# Shaping a minibinder against an Albimonas NlpC/P60 protein

The target, an NlpC/P60 family protein from Albimonas, or possibly one domain of it: MTDRVVRPTAWVGAPWMRGGRDPVRGLDCWGLVLLCLPGVPDYAGDATARAALARATAEGWADPRWRPLATPQDLCLVMLDRTHAGVWWRGHAVHATETDGVRADPARDLARLGFPSPTFLEWVP

The starting design, a 75-residue minibinder: MEDYKIKEAERDGNVVRVVVELDGEISLVQLIKEGDKLKIRMYDPDKDDKLVIFEGRNEEDYPDFAREAYRKHFQ

Predicted structure:
Amino acid sequence: MTDRVVRPTAWVGAPWMRGGRDPVRGLDCWGLVLLCLPGVPDYAGDATARAALARATAEGWADPRWRPLATPQDLCLVMLDRTHAGVWWRGHAVHATETDGVRADPARDLARLGFPSPTFLEWVP
Amino acid sequence: MEDYKIKEAERDGNVVRVVVELDGEISLVQLIKEGDKLKIRMYDPDKDDKLVIFEGRNEEDYPDFAREAYRKHFQ
Repeated sequence: MTDRVVRPTAWVGAPWMRGGRDPVRGLDCWGLVLLCLPGVPDYAGDATARAALARATAEGWADPRWRPLATPQDLCLVMLDRTHAGVWWRGHAVHATETDGVRADPARDLARLGFPSPTFLEWVP
Repeated sequence: MEDYKIKEAERDGNVVRVVVELDGEISLVQLIKEGDKLKIRMYDPDKDDKLVIFEGRNEEDYPDFAREAYRKHFQ
């Protein structure tokens, strides 16, 4: 498909909503990931993204289409902790937060924000 | 007249959030109504911050996309 420009920062300011998949009404963390990385699985179901991501993390990200990265790339998944995810873009974690909606936080701020050990995964379908 | 496509909009109190395509780029824009004044806010990646990109009291001065969304959702 063609020329859709989807920069993760386009969504900064979208409100947060549990299970949200709609940037004007609200997104949870995985809702933002789905907007930025089309084709990744929607883990929401009836479970929260938090619960689904905890399960994926406990299973070691077993789906072989997820490839661990030693260093981040633009448009990769960033796991900020075991239950909170975002998308990496130009040195920033772009993620939907409960308090401020979608934010873009630079790498240098992540430890102070409670995310001292982010990990990165590439979606290779 | 600017060329735009409103993809989606939703009102939440005094704010309307608009997903708009301007010149091939998708943006999420907030229209914030404060009395008779409209502020339009969006993320500016160069400043790494949300900025007010328009502020005005006269509907005729709004950017075209904002006037359309304002009329549909605030009036």

The site lies near the target's N-terminus. It includes a short helix carrying T9, A10 and W11, loop residues on either side from R4 to P15, and a loop running from D22 to R25. The binder meets it with a set of β-strands.

Every structure and outcome here is computed, and none is measured. Each mutant is built on the working design, the best one so far, and compared with it.

## Strands 1 and 2 at the target's V24 loop

What does E8L+E10D+R17M do to the starting design? Prediction: a loss. Binder L8 reaches target P23, but the shorter D10 gives up the salt bridge to target R25, and M17 lacks arginine's hydrogen bond to the target's V24 backbone. Binder L28 also loses its backbone bond to target A10. No one substitution can be singled out.

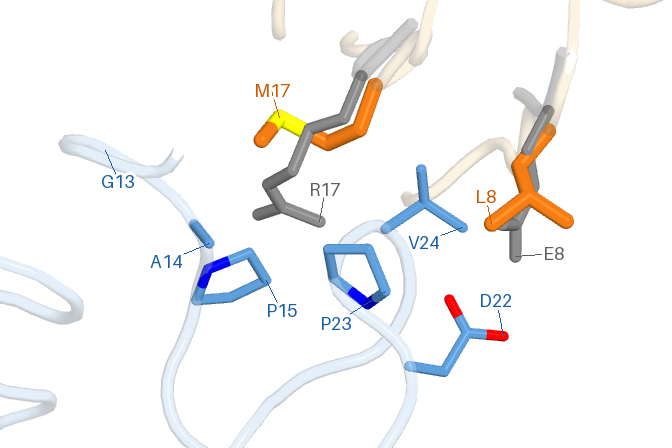
R17M and E8L near target P15, D22, P23 and V24, with old side chains gray, new ones orange and target residues blue. Here and below, any dashes link polar atoms that lie close in one sampled model; the description keeps to bonds found in a majority of the models.

What about E10L alone? Prediction: a gain, and this becomes the working design. Leucine surrenders the salt bridge but still rests against target V24 and R25. A nonpolar side chain probably suits the valine and the arginine's hydrocarbon stem better than a carboxylate does.

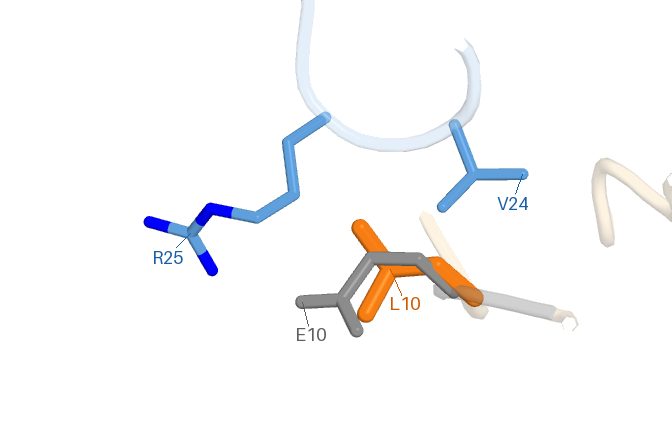
E10L beside target V24 and R25.

How does R17L+Y43S fare? Prediction: the pair brings a loss. Binder L17 still touches target P15 and V24 but cannot hydrogen-bond to the loop. On strand 4, serine trades tyrosine's packing against target T9 and V12 for a bond to the V12 backbone. A new salt bridge from binder D46 to target R90 apparently does not compensate.

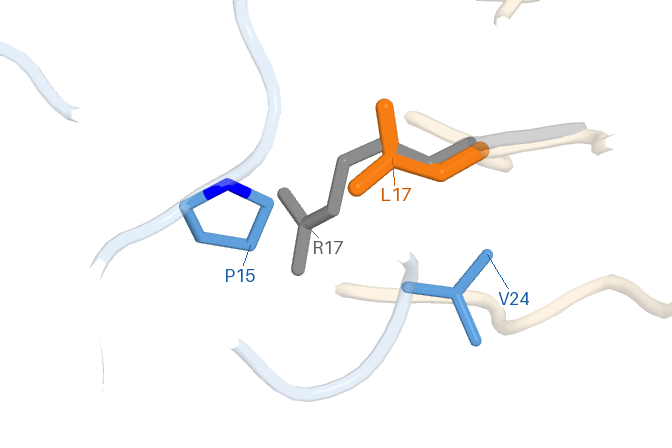
R17L with target P15 and V24.

## The sheet around target W11

What happens with L28Q, on strand 3? Prediction: a large loss. Binder L28 lies against target W11 and A14 while its backbone pairs with target A10. With glutamine, the binder cannot be placed reliably. A long polar side chain may fit this nonpolar patch poorly.

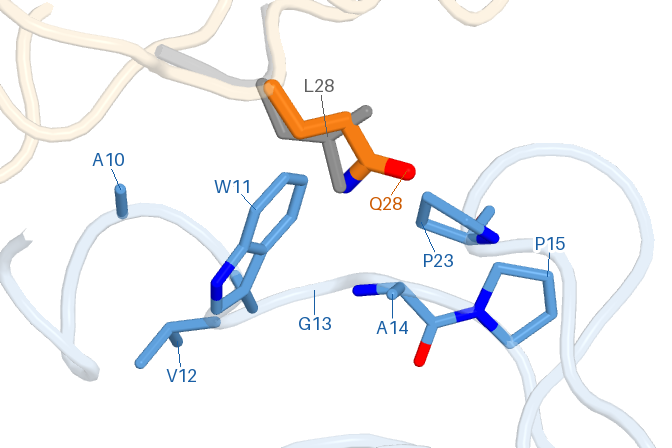
L28Q near target A10, W11 and A14.

Does V19I, on strand 2, make a difference? Prediction: essentially no change, so valine stays. Isoleucine keeps the contacts with target W11 and P23 and adds V24, while binder S27 picks up a hydrogen bond to target R7. The extra contacts bring no evident benefit.

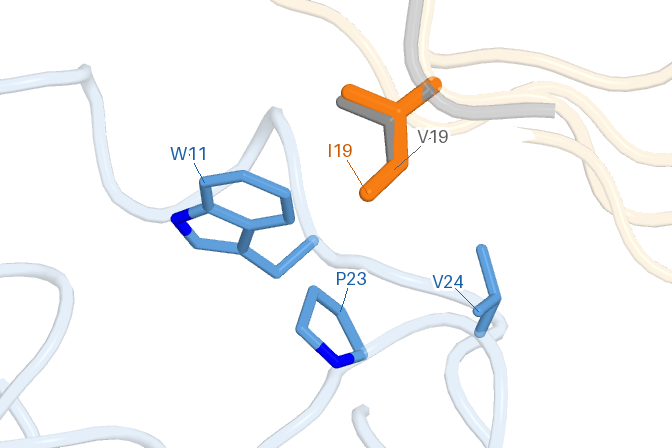
V19I among target W11, P23 and V24.

And E8G+V19A+I26N? Prediction: neither gain nor loss, and the mutant is set aside. Binder G8 and A19 only graze the target's V24 loop, while N26 keeps target W11 but lets go of V6. Removing binder E8's negative charge from beside target D22 might offset the thinner packing.

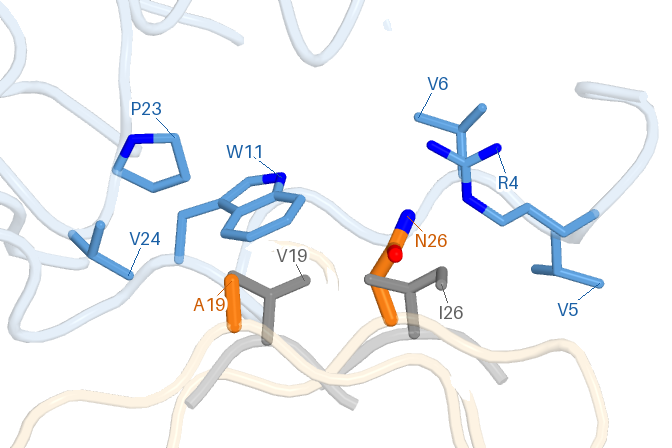
I26N and V19A near target V6, W11, P23 and V24.

How does L10I+L28V turn out? Prediction: the loss is large, and the complex is too uncertain to read. The binder's leucines had covered target V24 and R25 from position 10, and W11 and A14 from position 28. Both replacements stay nonpolar but branch next to the backbone, so shape may matter at one site or both.

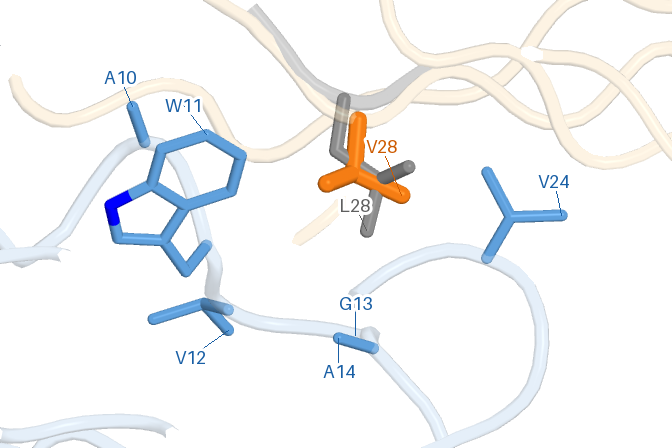
L28V near target A10, W11 and A14.

What comes of K7R+E25K+L28Q? Prediction: a large loss, with no dependable binding arrangement. Binder K7 had no lasting target contact, whereas E25 formed a salt bridge with target R7 that lysine cannot make. L28Q is already a large predicted loss alone, so we learn little about its companions.

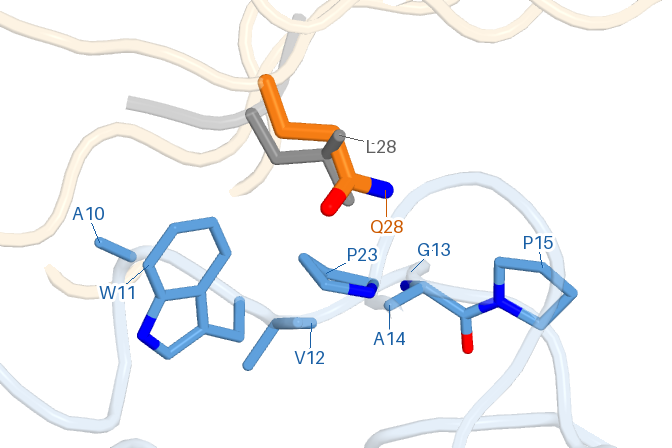
L28Q with target A10, W11, V12 and A14.

## The target's N-terminal stretch and helix

What is the effect of E8P+G24K? Prediction: a loss. In a binder loop, K24 turns glycine's faint contact into a salt bridge with target D3 and a backbone bond with target V5. Binder P8, however, only brushes target V24. Proline lacks a backbone NH and may disturb strand 1, though its effect is not isolated.

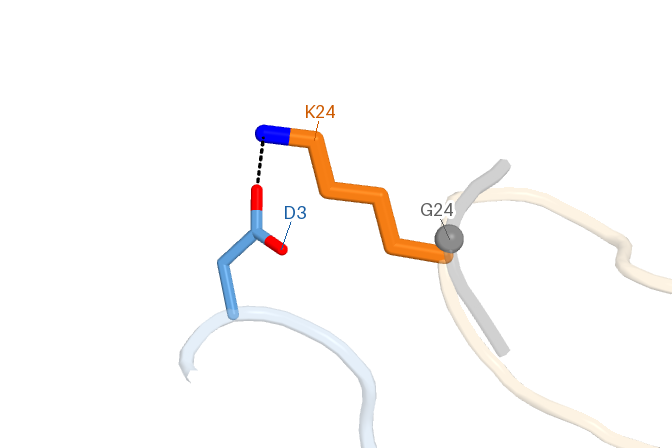
G24K beside target D3.

How about R17F? Prediction: this single substitution gives a large loss. Binder R17 lies across target P15 and V24 and hydrogen-bonds to the V24 backbone. Phenylalanine leaves the binder's position unresolved, plausibly because a rigid ring can neither supply that bond nor follow arginine's path.

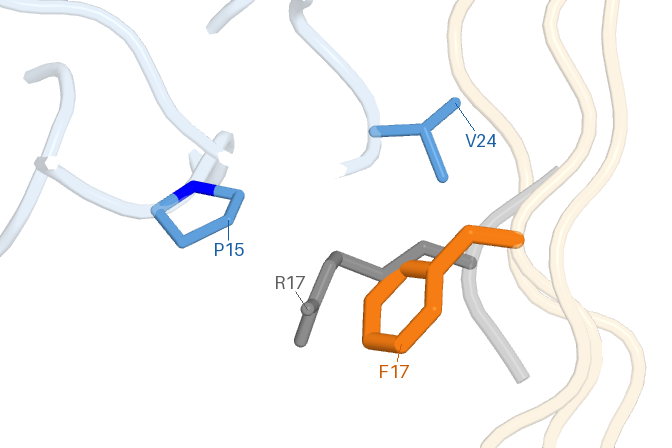
R17F near target P15 and V24.

Where does I26L+K50L lead? Prediction: to a large gain, and both substitutions enter the working design. Binder L26 keeps target W11 and touches R4 in place of V6. On strand 5, where K50 had no stable contact, leucine settles against target V12 and G13. Covering this extra surface is a plausible benefit, but the two substitutions share the credit.

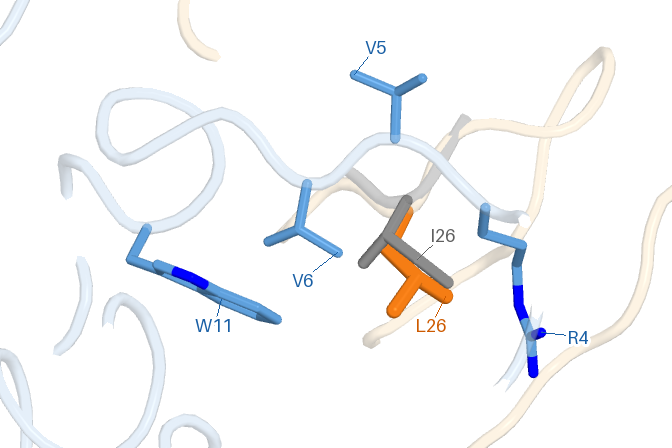
I26L among target R4, V5, V6 and W11.

What does L26E+Y43L do? Prediction: a large loss. Binder E26 stays by target R4 but leaves W11, and L43 holds target V12 without reaching T9. Binder D48 also parts from target H92. Reduced coverage of the target's helix may be the cost.

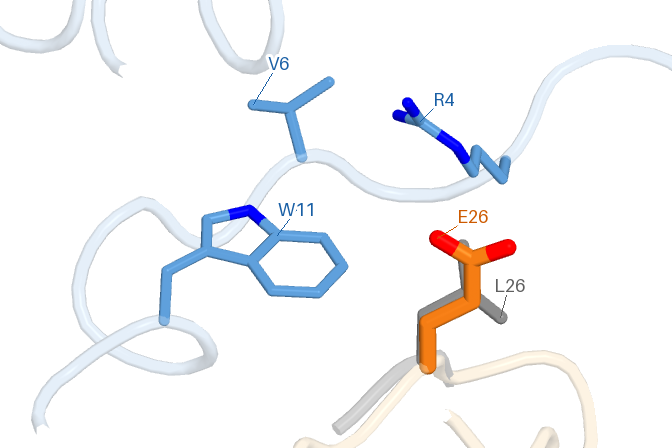
L26E near target R4, V6 and W11.

And E8H+V19L+L50F? Prediction: together they cause a large loss. Binder H8 hydrogen-bonds to target D22, while L19 and F50 keep their predecessors' partners. Elsewhere, binder L10 and R17 stop packing against target V24, and binder L28 loses its backbone bond to target A10. The bulkier side chains may shift the whole sheet.

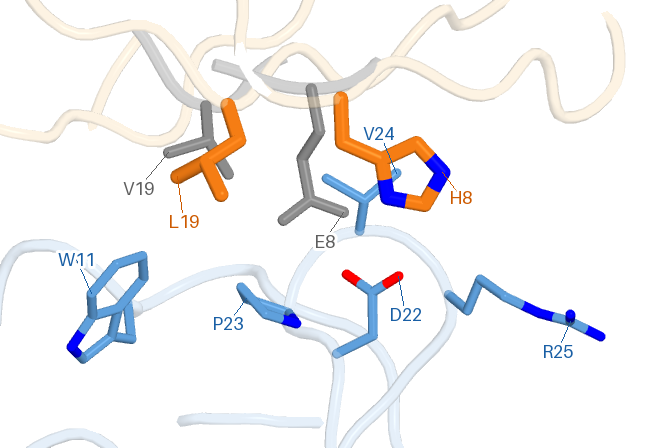
E8H and V19L near target W11, D22, P23 and V24.

## Strands 1 to 3 facing target D22, A10 and R7

Does reversing a charge with E8K matter? Prediction: no appreciable change, and the working design keeps E8. Lysine replaces a like-charge pairing with a salt bridge to target D22 and still touches target V24. That looks favorable, so the contacts do not explain the flat result.

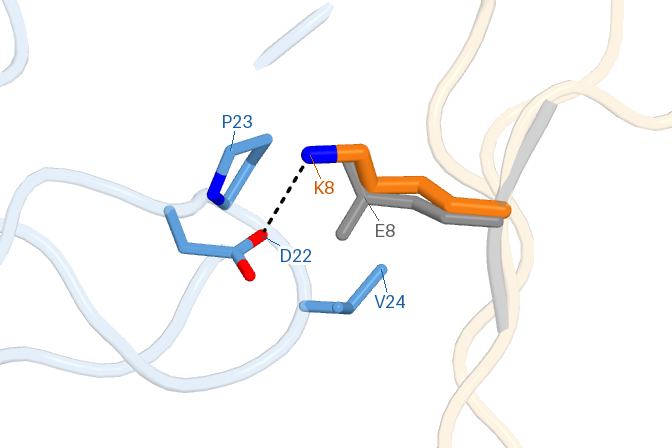
E8K beside target D22, P23 and V24.

What about E8K+L28S+D48G? Prediction: a gain, and all three are carried forward. Binder K8 again pairs with target D22. Binder S28 gives up target A14 but keeps W11 and the backbone pairing with A10, and its hydroxyl also bonds to the A10 backbone. Binder G48 releases target H92, while L26 picks up target V6.

Since E8K alone is neutral, the gain probably involves L28S, D48G or both. Serine's short reach may let it bond to the helix where glutamine does not fit.

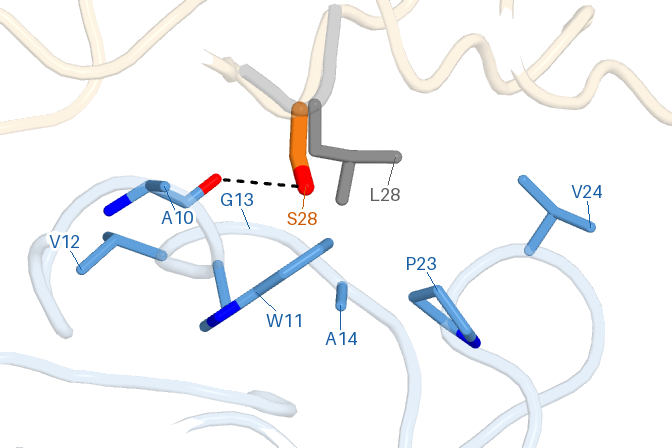
L28S near target A10, W11 and A14.

How does K8I fare? Prediction: a large loss, leaving no trustworthy model of the complex. Binder K8 had bridged to target D22 and touched V24. Isoleucine cannot form that bridge, but neither can the glutamate tolerated earlier, so its branched, nonpolar shape may also be a problem.

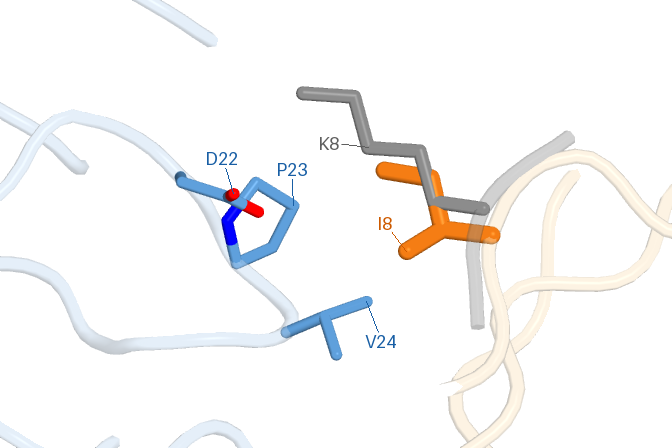
K8I near target D22, P23 and V24.

What follows from K8N+S27W? Prediction: the mutant shows a large loss. Binder N8 exchanges the salt bridge to target D22 for a hydrogen bond. Where serine only skimmed target A10, W27 leans on target R7. Binder R17 loses its bond to the target's V24 backbone, which suggests a shifted fit.

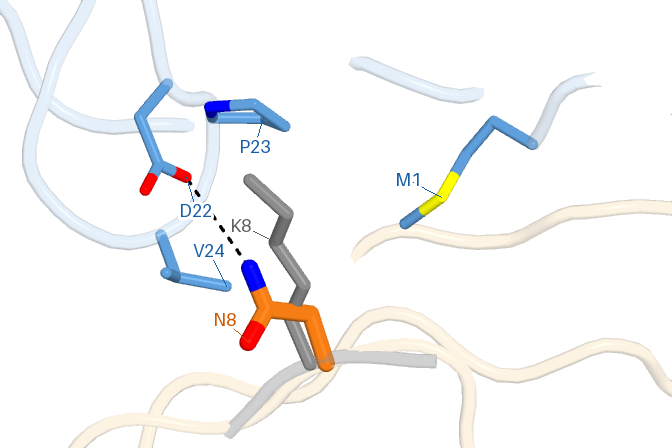
K8N with target D22, P23 and V24.

What does R17V+E25F do? Prediction: a large loss. Binder V17 still touches target P15 and V24 but loses the hydrogen bond, and F25 lies against target R7 without glutamate's salt bridge. Binder Q30 gains a bond to the target's G13 backbone, while binder S28's side chain loses its bond to target A10. Nonpolar contact seems a poor replacement for at least one of the lost pairings.

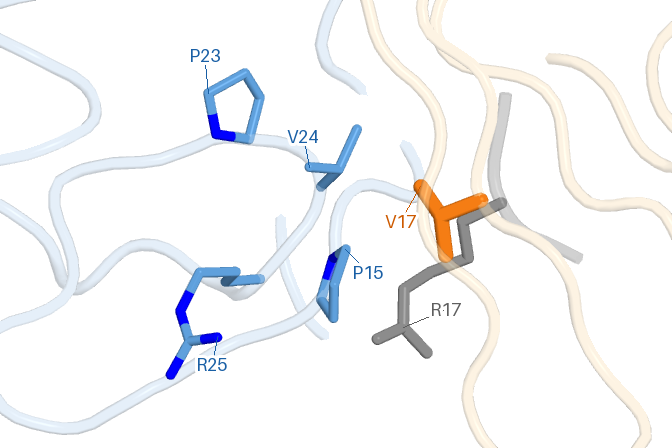
R17V near target P15 and V24.

## The resulting complex

The best design carries E8K+E10L+I26L+L28S+D48G+K50L. It shows a large predicted gain over the start, and its interface is modelled with confidence.

Its sequence: MEDYKIKKALRDGNVVRVVVELDGELSSVQLIKEGDKLKIRMYDPDKGDLLVIFEGRNEEDYPDFAREAYRKHFQ

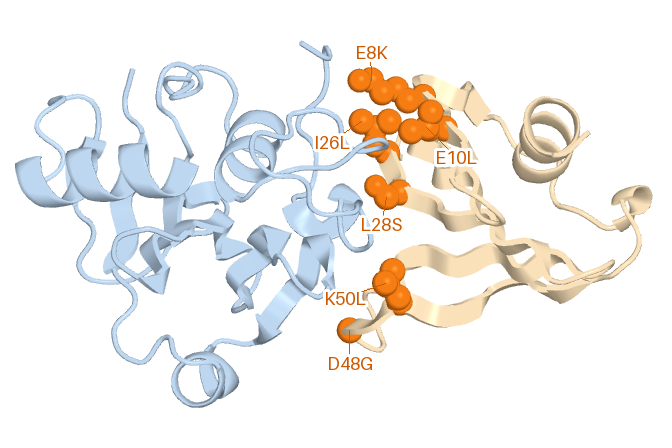
The whole final complex, with the target pale blue, the binder pale orange and side chains that differ from the start as orange spheres.

## What this target wants

The predictions favor a sheet that covers the target's W11 helix and V24 loop, with hydrogen bonds to the backbone of each. At the loop, they favor leucine at binder position 10 and arginine at 17. Every mutant that replaces R17 is a predicted loss, although only phenylalanine is tried alone.

Around the helix, the favored binder residues are L26 against target V6 and W11, Y43 across target T9, V12 and A104, and L50 over target V12 and G13. Support for L26 and L50 comes as a pair. Binder position 19, beside target W11 and P23, takes valine or isoleucine. Position 28 accommodates leucine or, in the final combination, serine, with its backbone paired to target A10.

Complementary charges line the edges: binder K8 meets target D22, binder E21 meets target R4, and binder E25 meets target R7. Yet salt bridges do not guarantee a predicted gain, since adding one at position 8 is neutral and giving one up for L10 helps.

The clearest substitutions to avoid are L28Q, R17F and K8I, each a large predicted loss alone. The predictions also caution against combinations that uncover target W11 or break the hydrogen bonds to the target's A10 and V24 backbone.